Designing a minibinder against a Bacillaceae PRD domain

The chemical problem at this site is to cover exposed leucines and aromatic rings while also suiting the charged and polar groups around them, which are costly to take out of water without a partner. The target is a PRD domain-containing protein from Bacillaceae, and the binder is an 84-residue helical miniprotein. Nothing here is measured: the structures are predicted, and every effect on binding is a computational judgement of the modelled interface.

Target sequence: MDASLKERIDLLHNTNQINDDIFHRLPDIFEKVEKFLDVKLTEENAGSFASHISVALQRISEKKAVTEIAAELETVIEKNPDFYQYAKQLLSENSGDVDINAEAAFITLYFCLLTGRENE

Starting binder sequence: SRLRREALRKFEDLLDKVGGDDEDLKKRAKKVAKRIKKANDRALLYILIVLHKARRFIERDPDNAKIEMELVLRDIENFIRRFQ

Predicted complex (target, then binder):
């Protein structure tokens, strides 16, 4: 894990924005994302993504996942079904019966940012 | 546009919640607000996501609001640079 990304994740953990379980799972989650997208995650390209997915996992663990897919995101997931399906797979590993579909839509948007696949 | 108006409103609300007398932070925030006014819709979408996350952060840990706000400003600056 990039050292500056680790500092960002440490801040979230030390400020109780994410629990211990999520904190310890994040390195593996980032490695999976790097393999799926064929990118390296650094503070420069992925700082906001790292914060977002960490807090999204925390929302899921609290059964407070967002449930509405914003209109701006419907086009993104329609144009990027491969990213959307993988985002759902990634978020569902420890979600129990929580509906993670709207959270996965936001992750899909970040996959576009990370790969340069921008929605036109 | 709707996204721009919403981003500016949420940014100002967030800055008000951070509060304090840090003049360097306030100057940087003012520059970022001017750049949000010129940002395109793709940058605005990421900016809105960052602002929503930051509000949650600060509500849960107001003692670290300044640190979070510094990260927010950096993330917004990066989005604007990325999409210019």
């Amino acid at each position: 894990m990039d050292a500056s990304l680790k500092e960002r994740i440490d801040l979230l953990h030390n400020t109780n924005q994410i629990n211990d379980d999520i904190f310890h799972r994040l390195p593996d989650i980032f490695e999976k994302v790097e393999k799926f997208l064929d990118v390296k995650l650094t503070e420069e390209n992925a700082g906001s993504f790292a914060s977002h997915i960490s807090v999204a996992l925390q929302r899921i663990s609290e059964k407070k996942a967002v449930t509405e897919i914003a209109a701006e995101l419907e086009t993104v997931i329609e144009k990027n079904p491969d990213f959307y399906q993988y985002a759902k797979q990634l978020l569902s590993e420890n979600s129990g019966d929580v509906d993670i579909n709207a959270e996965a839509a936001f992750i899909t948007l970040y996959f576009c940012l990370l790969t340069g696949r921008e929605n036109e | 546009s709707r996204l721009r108006r919403e981003a500016l409103r949420k940014f100002e609300d967030l800055l008000d919640k951070v509060g304090g007398d840090d003049e360097d932070l306030k100057k940087r925030a003012k520059k970022v607000a001017k750049r949000i006014k010129k940002a395109n819709d793709r940058a605005l979408l990421y900016i809105l996501i960052v602002l929503h996350k930051a509000r949650r952060f600060i509500e849960r840990d107001p003692d670290n609001a300044k640190i979070e706000m510094e990260l927010v400003l950096r993330d917004i600056e990066n989005f604007i640079r990325r999409f210019q």

The binder meets the target mainly through its third and fourth helices. Each mutant is made from the best design so far and compared with it. Replacements are always in the binder, and the residues they contact are always the target's.

The first mutant combines Tyr46 to Val, Phe57 to Tyr and Arg60 to Gln, all in the third helix. Tyr46 lies against target Leu109, Tyr110 and Leu113 and hydrogen bonds to the Leu109 backbone. Phe57 touches Leu12, Thr15 and Gln17, while Arg60 bonds to the Asn16 backbone and forms a salt bridge with Glu62. The modelled interface deteriorates sharply. The binder shifts, leaving Val46 with only Leu113, Tyr57 against Gln17 and Val55, and Gln60 bonded to Arg59. Losing both a large ring and a charge pair may be responsible.

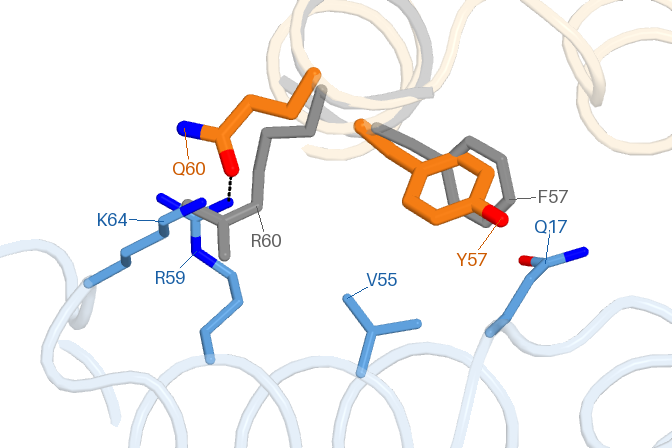
Phe57 to Tyr and Arg60 to Gln near target Gln17, Val55 and Arg59, with the old binder laid onto the new pose, old side chains gray, new ones orange and target residues blue. These views use one predicted model apiece and draw its polar contacts as dashes; some don't hold up in repeat predictions, and the text doesn't count them.

Ile49 to Ala shortens a third-helix side chain that rests on target His52, Phe106 and Tyr110. This mutant is a much poorer predicted binder. Alanine still reaches Phe106 and Tyr110 but loses His52, so in this setting its methyl group may leave the aromatic patch underfilled.

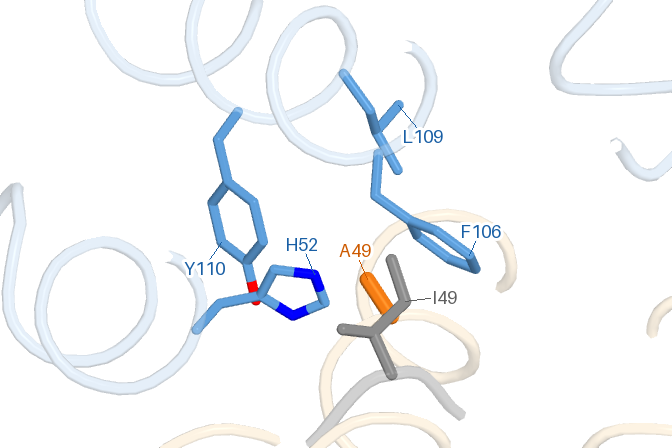
Ile49 to Ala beside target His52, Phe106 and Tyr110.

Phe57 to Tyr, now alone, adds a hydroxyl to the ring that sits among target Leu12, Thr15 and Gln17. The modelled interaction gets stronger, and Tyr57 is carried forward. It stays against Gln17 and hydrogen bonds to the Thr15 backbone, while binder Lys53 and Glu68 gain bonds to Gln17. A ring with a polar tip probably suits this partly polar edge, which points to the other replacements as the trouble in the first mutant.

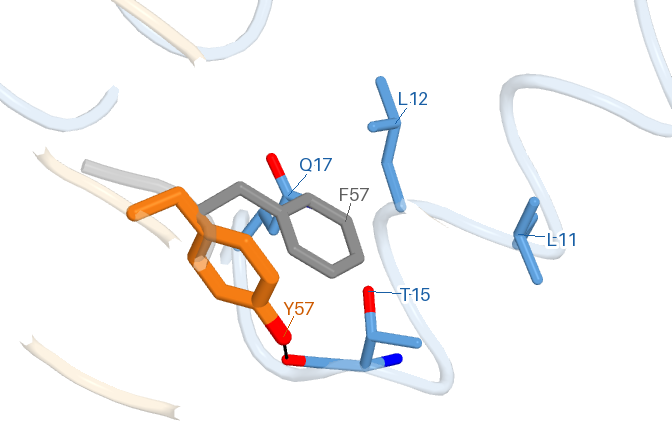
Phe57 to Tyr among target Leu12, Thr15 and Gln17.

Ile49 to Ala returns alongside Glu68 to Leu and Asn78 to Arg, both in the fourth helix. At this stage Ile49 touches target Phe106, Glu68 hydrogen bonds to Gln17, and Asn78 bonds to the Glu44 backbone. Predicted affinity increases, and all three replacements are kept. Ala49 contacts Phe106 and Tyr110, with a backbone hydrogen bond to target His52, and Leu68 rests on Thr15. Arg78 forms salt bridges with Glu43 and Glu44, despite lying near Arg8. These charge pairs are a plausible source of the gain, although no replacement is isolated. Alanine may be tolerated in the new surroundings, or its cost may simply be outweighed.

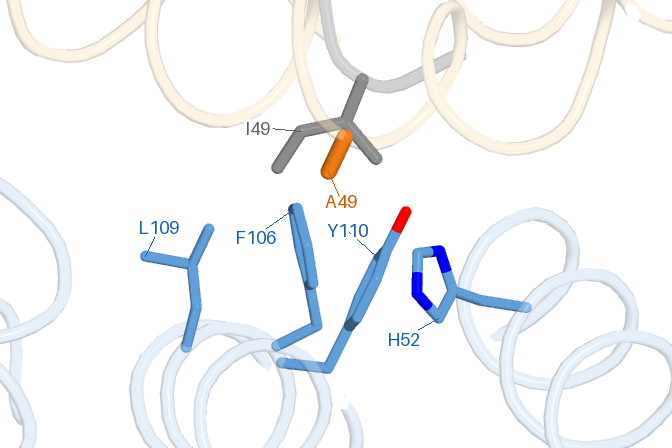
Ile49 to Ala with target His52, Phe106, Leu109 and Tyr110.

Tyr46 to Val, His52 to Gly and Arg60 to Lys all fall in the third helix. Tyr46 now bonds to the backbones of target Leu109 and Leu113, binder His52 touches Val66 and Phe106, and Arg60 engages Asn16, Gln17 and Glu62. The combination is predicted to be very harmful. Val46 touches both leucines without the hydrogen bonds, Gly52 has no lasting contact, and Lys60 keeps only the Glu62 salt bridge. Preserving greasiness and charge may not be enough when hydrogen bonds go.

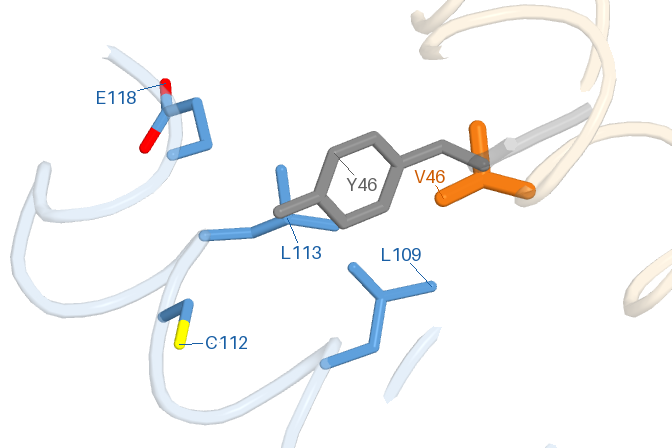
Tyr46 to Val beside target Leu109 and Leu113.

The next mutant carries Leu3 to Val, Tyr46 to Arg and Phe83 to Gln. Leu3, in the first helix, touches target Glu72; Tyr46 holds Leu109 and Leu113; and Phe83, near the binder's end, meets Leu113 and Glu118. The modelled interaction gets much weaker. Val3 keeps its contact, but Arg46 retains only Leu113 and Gln83 has no stable partner. Polar side chains probably cover the target's leucines less well than the rings do.

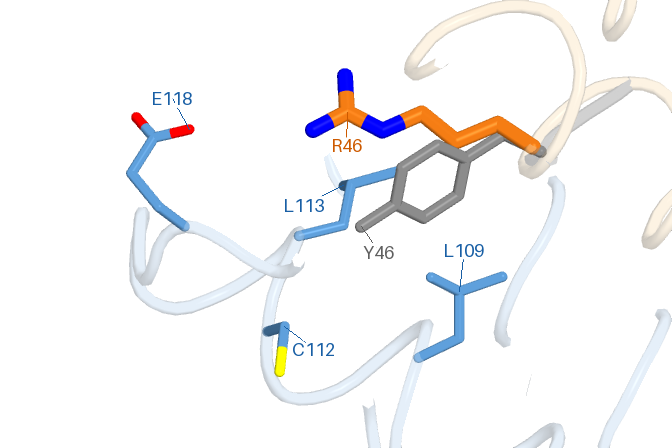
Tyr46 to Arg near target Leu109, Leu113 and Glu118.

Ala49 to Phe, Arg56 to Asp and Arg78 to Asn come together. Ala49 sits on target Phe106 and Tyr110, Arg56 in the same helix lies along Arg59 and pairs with Glu62, and Arg78 pairs with Glu43 and Glu44. Predicted affinity decreases steeply. Phe49 meets Leu73, Phe106 and Leu109 but not Tyr110, Asp56 pairs with Arg59, and Asn78 makes no lasting contact. An oversized ring and the lost Arg78 salt bridges are both possible causes.

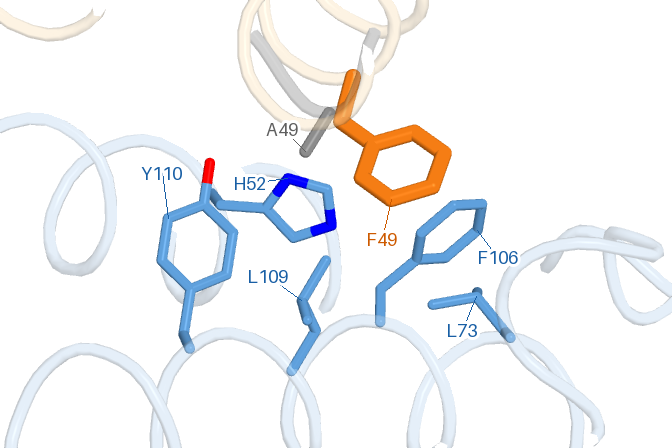
Ala49 to Phe among target Leu73, Phe106, Leu109 and Tyr110.

Arg60 to Tyr replaces only the side chain that bonds to the target's Asn16 backbone, lies on Gln17 and pairs with Glu62. The result is a poorer predicted binder. Tyrosine merely grazes Gln17, Glu62 and Lys64, and binder Tyr57 loses hydrogen bonds as well. Arginine's combination of reach, charge and hydrogen bond donors seems to fit this spot better than a neutral ring.

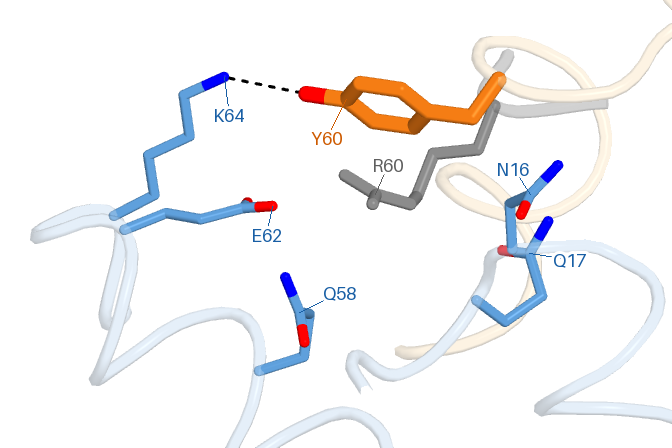
Arg60 to Tyr near target Asn16, Gln17 and Glu62.

Arg42 to Ile, Arg56 to Phe and Phe83 to Gly follow. Arg42, early in the third helix, brushes target Glu118; Arg56 contacts Arg59 and Glu62; and Phe83 contacts Leu113 and Glu118. The modelled interface deteriorates. Ile42 gains Leu109 and Phe56 spreads over Val55, Gln58 and Arg59, but Gly83 has no steady partner and binder Tyr46 loses its hold on Leu109. The new packing may not repay the disruption around the target's leucines.

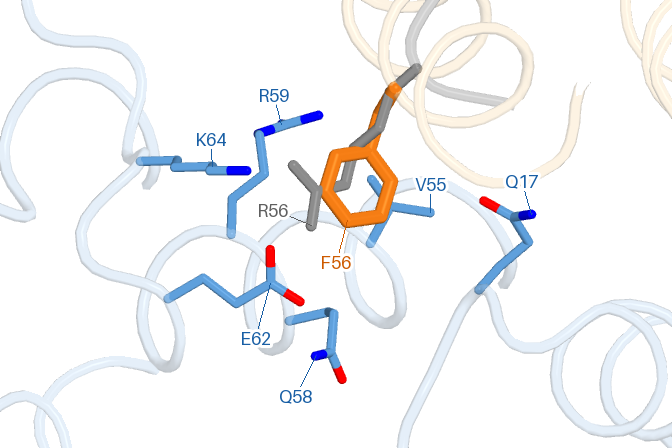
Arg56 to Phe beside target Val55, Gln58, Arg59 and Glu62.

Arg42 to Asp reverses the charge of the residue that brushes target Glu118. This is predicted to be harmless, though it offers no clear gain and is not kept. Asp42 makes no lasting contact, which suggests that the position is peripheral.

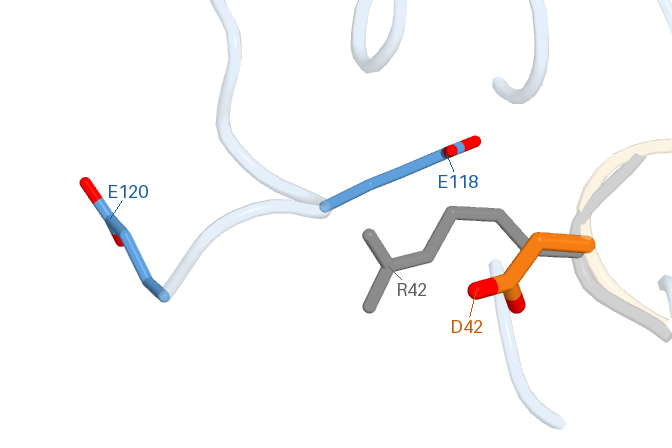
Arg42 to Asp near target Glu118 and Glu120.

Another mutant joins Leu3 to Asn, Arg56 to Ala and Leu71 to Met. Leu3 touches target Glu72, Arg56 contacts Arg59 and Glu62, and Leu71 in the fourth helix rests on Arg8. The modelled interface improves, making this the best design so far. Asn3 and Ala56 have only glancing contacts, while Met71 reaches both Arg8 and Leu12, and binder Lys53 gains a salt bridge with Glu103. Flexible methionine may fit this surface better, and alanine may relieve crowding beside Arg59, but their contributions cannot be separated.

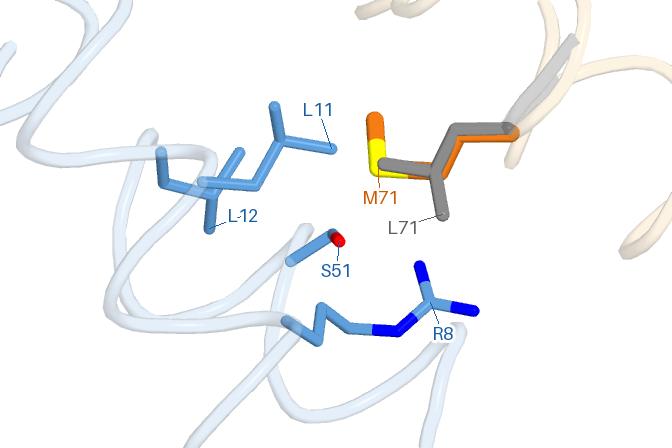
Leu71 to Met beside target Arg8, Leu11 and Leu12.

Arg82 to Tyr changes a residue late in the fourth helix that lies against target Leu113. Predicted affinity is essentially unchanged, and arginine stays. Tyrosine makes the same contact, so nonpolar surface, whether from a ring or from arginine's stem, probably matters more here than charge.

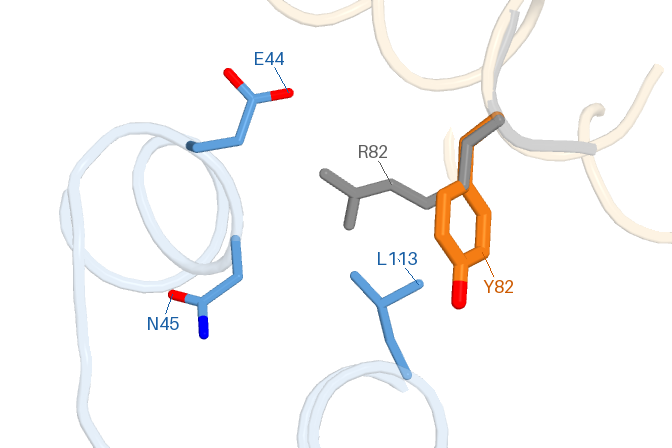
Arg82 to Tyr near target Glu44 and Leu113.

Asn3 to Leu, Ala54 to Met and Phe79 to Ile are made together. Asn3 grazes target Glu72, Ala54 in the third helix has no steady partner, and Phe79 in the fourth covers Ser48 and Leu113. The modelled interaction gets weaker. Leu3 regains Glu72, but neither Met54 nor Ile79 holds a contact. Isoleucine is probably too short to span the gap that the phenyl ring fills.

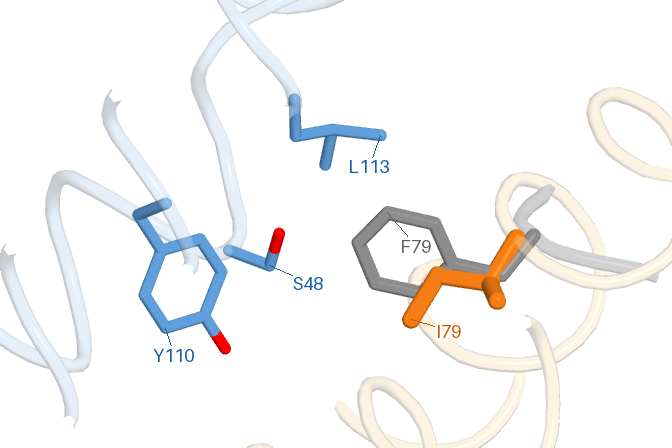
Phe79 to Ile near target Ser48, Tyr110 and Leu113.

Phe79 to Ile appears again, with Arg2 to Lys and Arg60 to Gln. Besides Phe79's contacts with target Ser48 and Leu113, Arg2 brushes Ala71, and Arg60 lies on Gln17 and pairs with Glu62. This is a far poorer predicted binder. Lys2 and Ile79 have no stable partners, and Gln60 only skims Gln17 and Glu62. Losing the salt bridge likely compounds the loss of the ring.

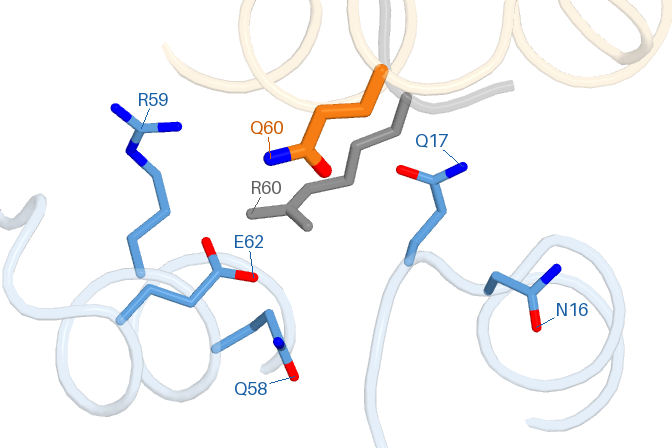
Arg60 to Gln near target Gln17, Arg59 and Glu62.

Arg42 to Phe, Leu48 to Ala and Arg60 to Glu alter the third helix. Arg42 now has no steady contact, Leu48 touches target Glu72, and Arg60 meets Gln17 and Glu62. Predicted affinity decreases greatly. Phe42 reaches Glu118, Ala48 loses its contact, and Glu60 pairs with Arg59 instead. That alternative salt bridge seems unable to offset what is lost.

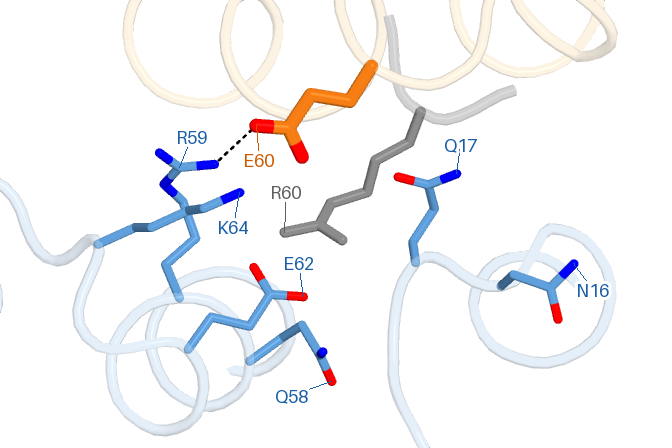
Arg60 to Glu near target Gln17, Arg59 and Glu62.

Leu45 to Thr, Asp61 to His and Arg82 to Trp span the interface. Leu45 in the third helix contacts target Glu72 and Leu109, Asp61 in the following loop touches Thr15, and Arg82 lies on Leu113. The set is predicted to be severely harmful. The binder cannot be placed reliably, so there are no new contacts to explain the result.

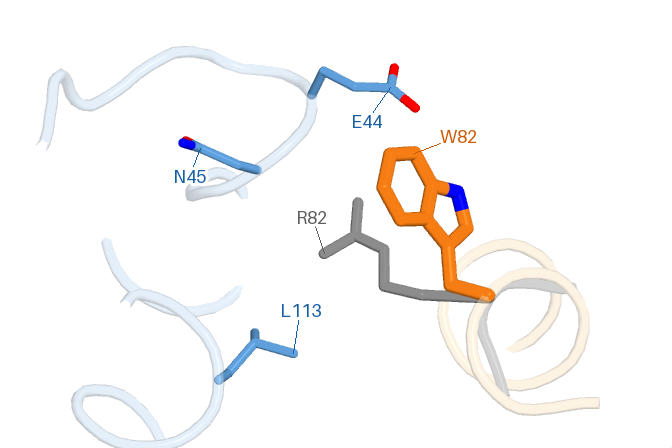
Arg82 to Trp near target Glu44 and Leu113, with the mutant laid onto the earlier design's pose.

A further mutant has Arg60 to His, Leu68 to Ile and Arg78 to His. Arg60 pairs with target Glu62, Leu68 rests on Thr15, and Arg78 pairs with Glu43 and Glu44. The modelled interface deteriorates badly. His60 and His78 bond to the backbones of Asn16 and Glu44 respectively, but form no salt bridges, and Ile68 only grazes Thr15 and Gln17. Histidine, shorter and mostly neutral, is probably a poor substitute for arginine facing these acids.

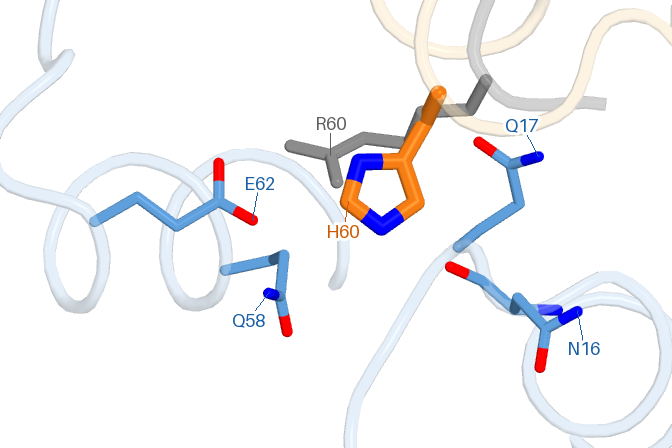
Arg60 to His beside target Asn16, Gln17 and Glu62.

His52 to Gly, Lys53 to Asp and Asn64 to Ala come next. Binder His52 touches target Phe106; Lys53 lies on target His52 and pairs with Glu103, close to Arg59; and Asn64 in the loop touches Thr15. The modelled interaction is about as strong as before, and the replacements are not kept. Gly52 gives up Phe106, Ala64 retains Thr15, and Asp53 bonds to target His52 and pairs with Arg59. With both an acid and a base nearby, position 53 may be able to use either charge.

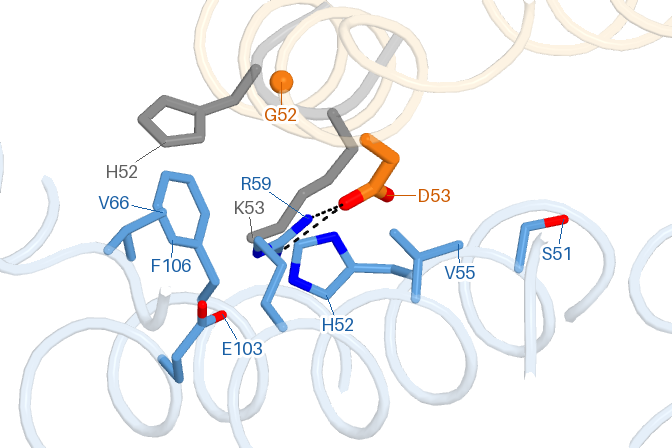
Lys53 to Asp and His52 to Gly near target His52, Arg59, Glu103 and Phe106.

Arg2 to Tyr, Arg42 to Phe and Arg74 to Trp exchange arginines for rings. Arg2 brushes target Ala71, Arg42 has no steady partner, and Arg74 in the fourth helix pairs with Glu43 near Arg8. Predicted affinity decreases by a wide margin. Tyr2 holds no contact, Phe42 meets Glu118 and Asn119, and Trp74 only skims Arg8 and Glu43. The salt bridges of binder Arg74 and Lys53 both disappear, which may explain the decline.

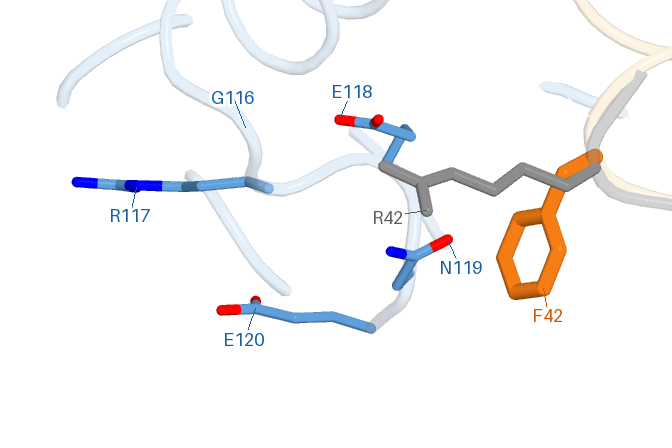
Arg42 to Phe near target Glu118 and Asn119.

The overall best design carries Leu3 to Asn, Ile49 to Ala, Arg56 to Ala, Phe57 to Tyr, Glu68 to Leu, Leu71 to Met and Asn78 to Arg. It is a far better predicted binder than the starting design, with a confidently modelled interface.

Final binder sequence: SRNRREALRKFEDLLDKVGGDDEDLKKRAKKVAKRIKKANDRALLYILAVLHKARAYIERDPDNAKILMEMVLRDIERFIRRFQ

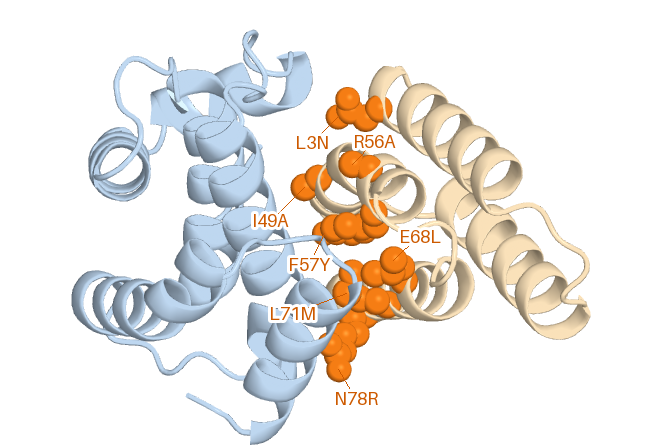
The whole final complex, with the target pale blue, the binder pale orange and side chains that differ from the start as orange spheres.

The predictions favor a binder that covers the target's Leu109 and Leu113 with large nonpolar side chains: Leu45, Phe79, Phe83 and Tyr46, which also hydrogen bonds to the backbone. At the polar edge they favor tyrosine over phenylalanine at binder position 57, beside target Gln17, with Leu68 and Met71 covering target Thr15 and Leu12. They also favor arginines facing the target's acids, at position 60 for Glu62 and at positions 74 and 78 for the Glu43 and Glu44 patch. Only the preferences at 57 and 60 are supported by single replacements; the rest are inferred from combinations.

The changes to avoid, on these predictions, are replacing those arginines and trading the rings at 46, 79 and 83 for smaller or polar side chains. Position 49 depends on its surroundings, since alanine appears in the best design but is predicted to be harmful alone in the starting one. There is more latitude at position 42, which accepts aspartate, at 82, which accepts tyrosine, and at 52, 53 and 64 when these change together.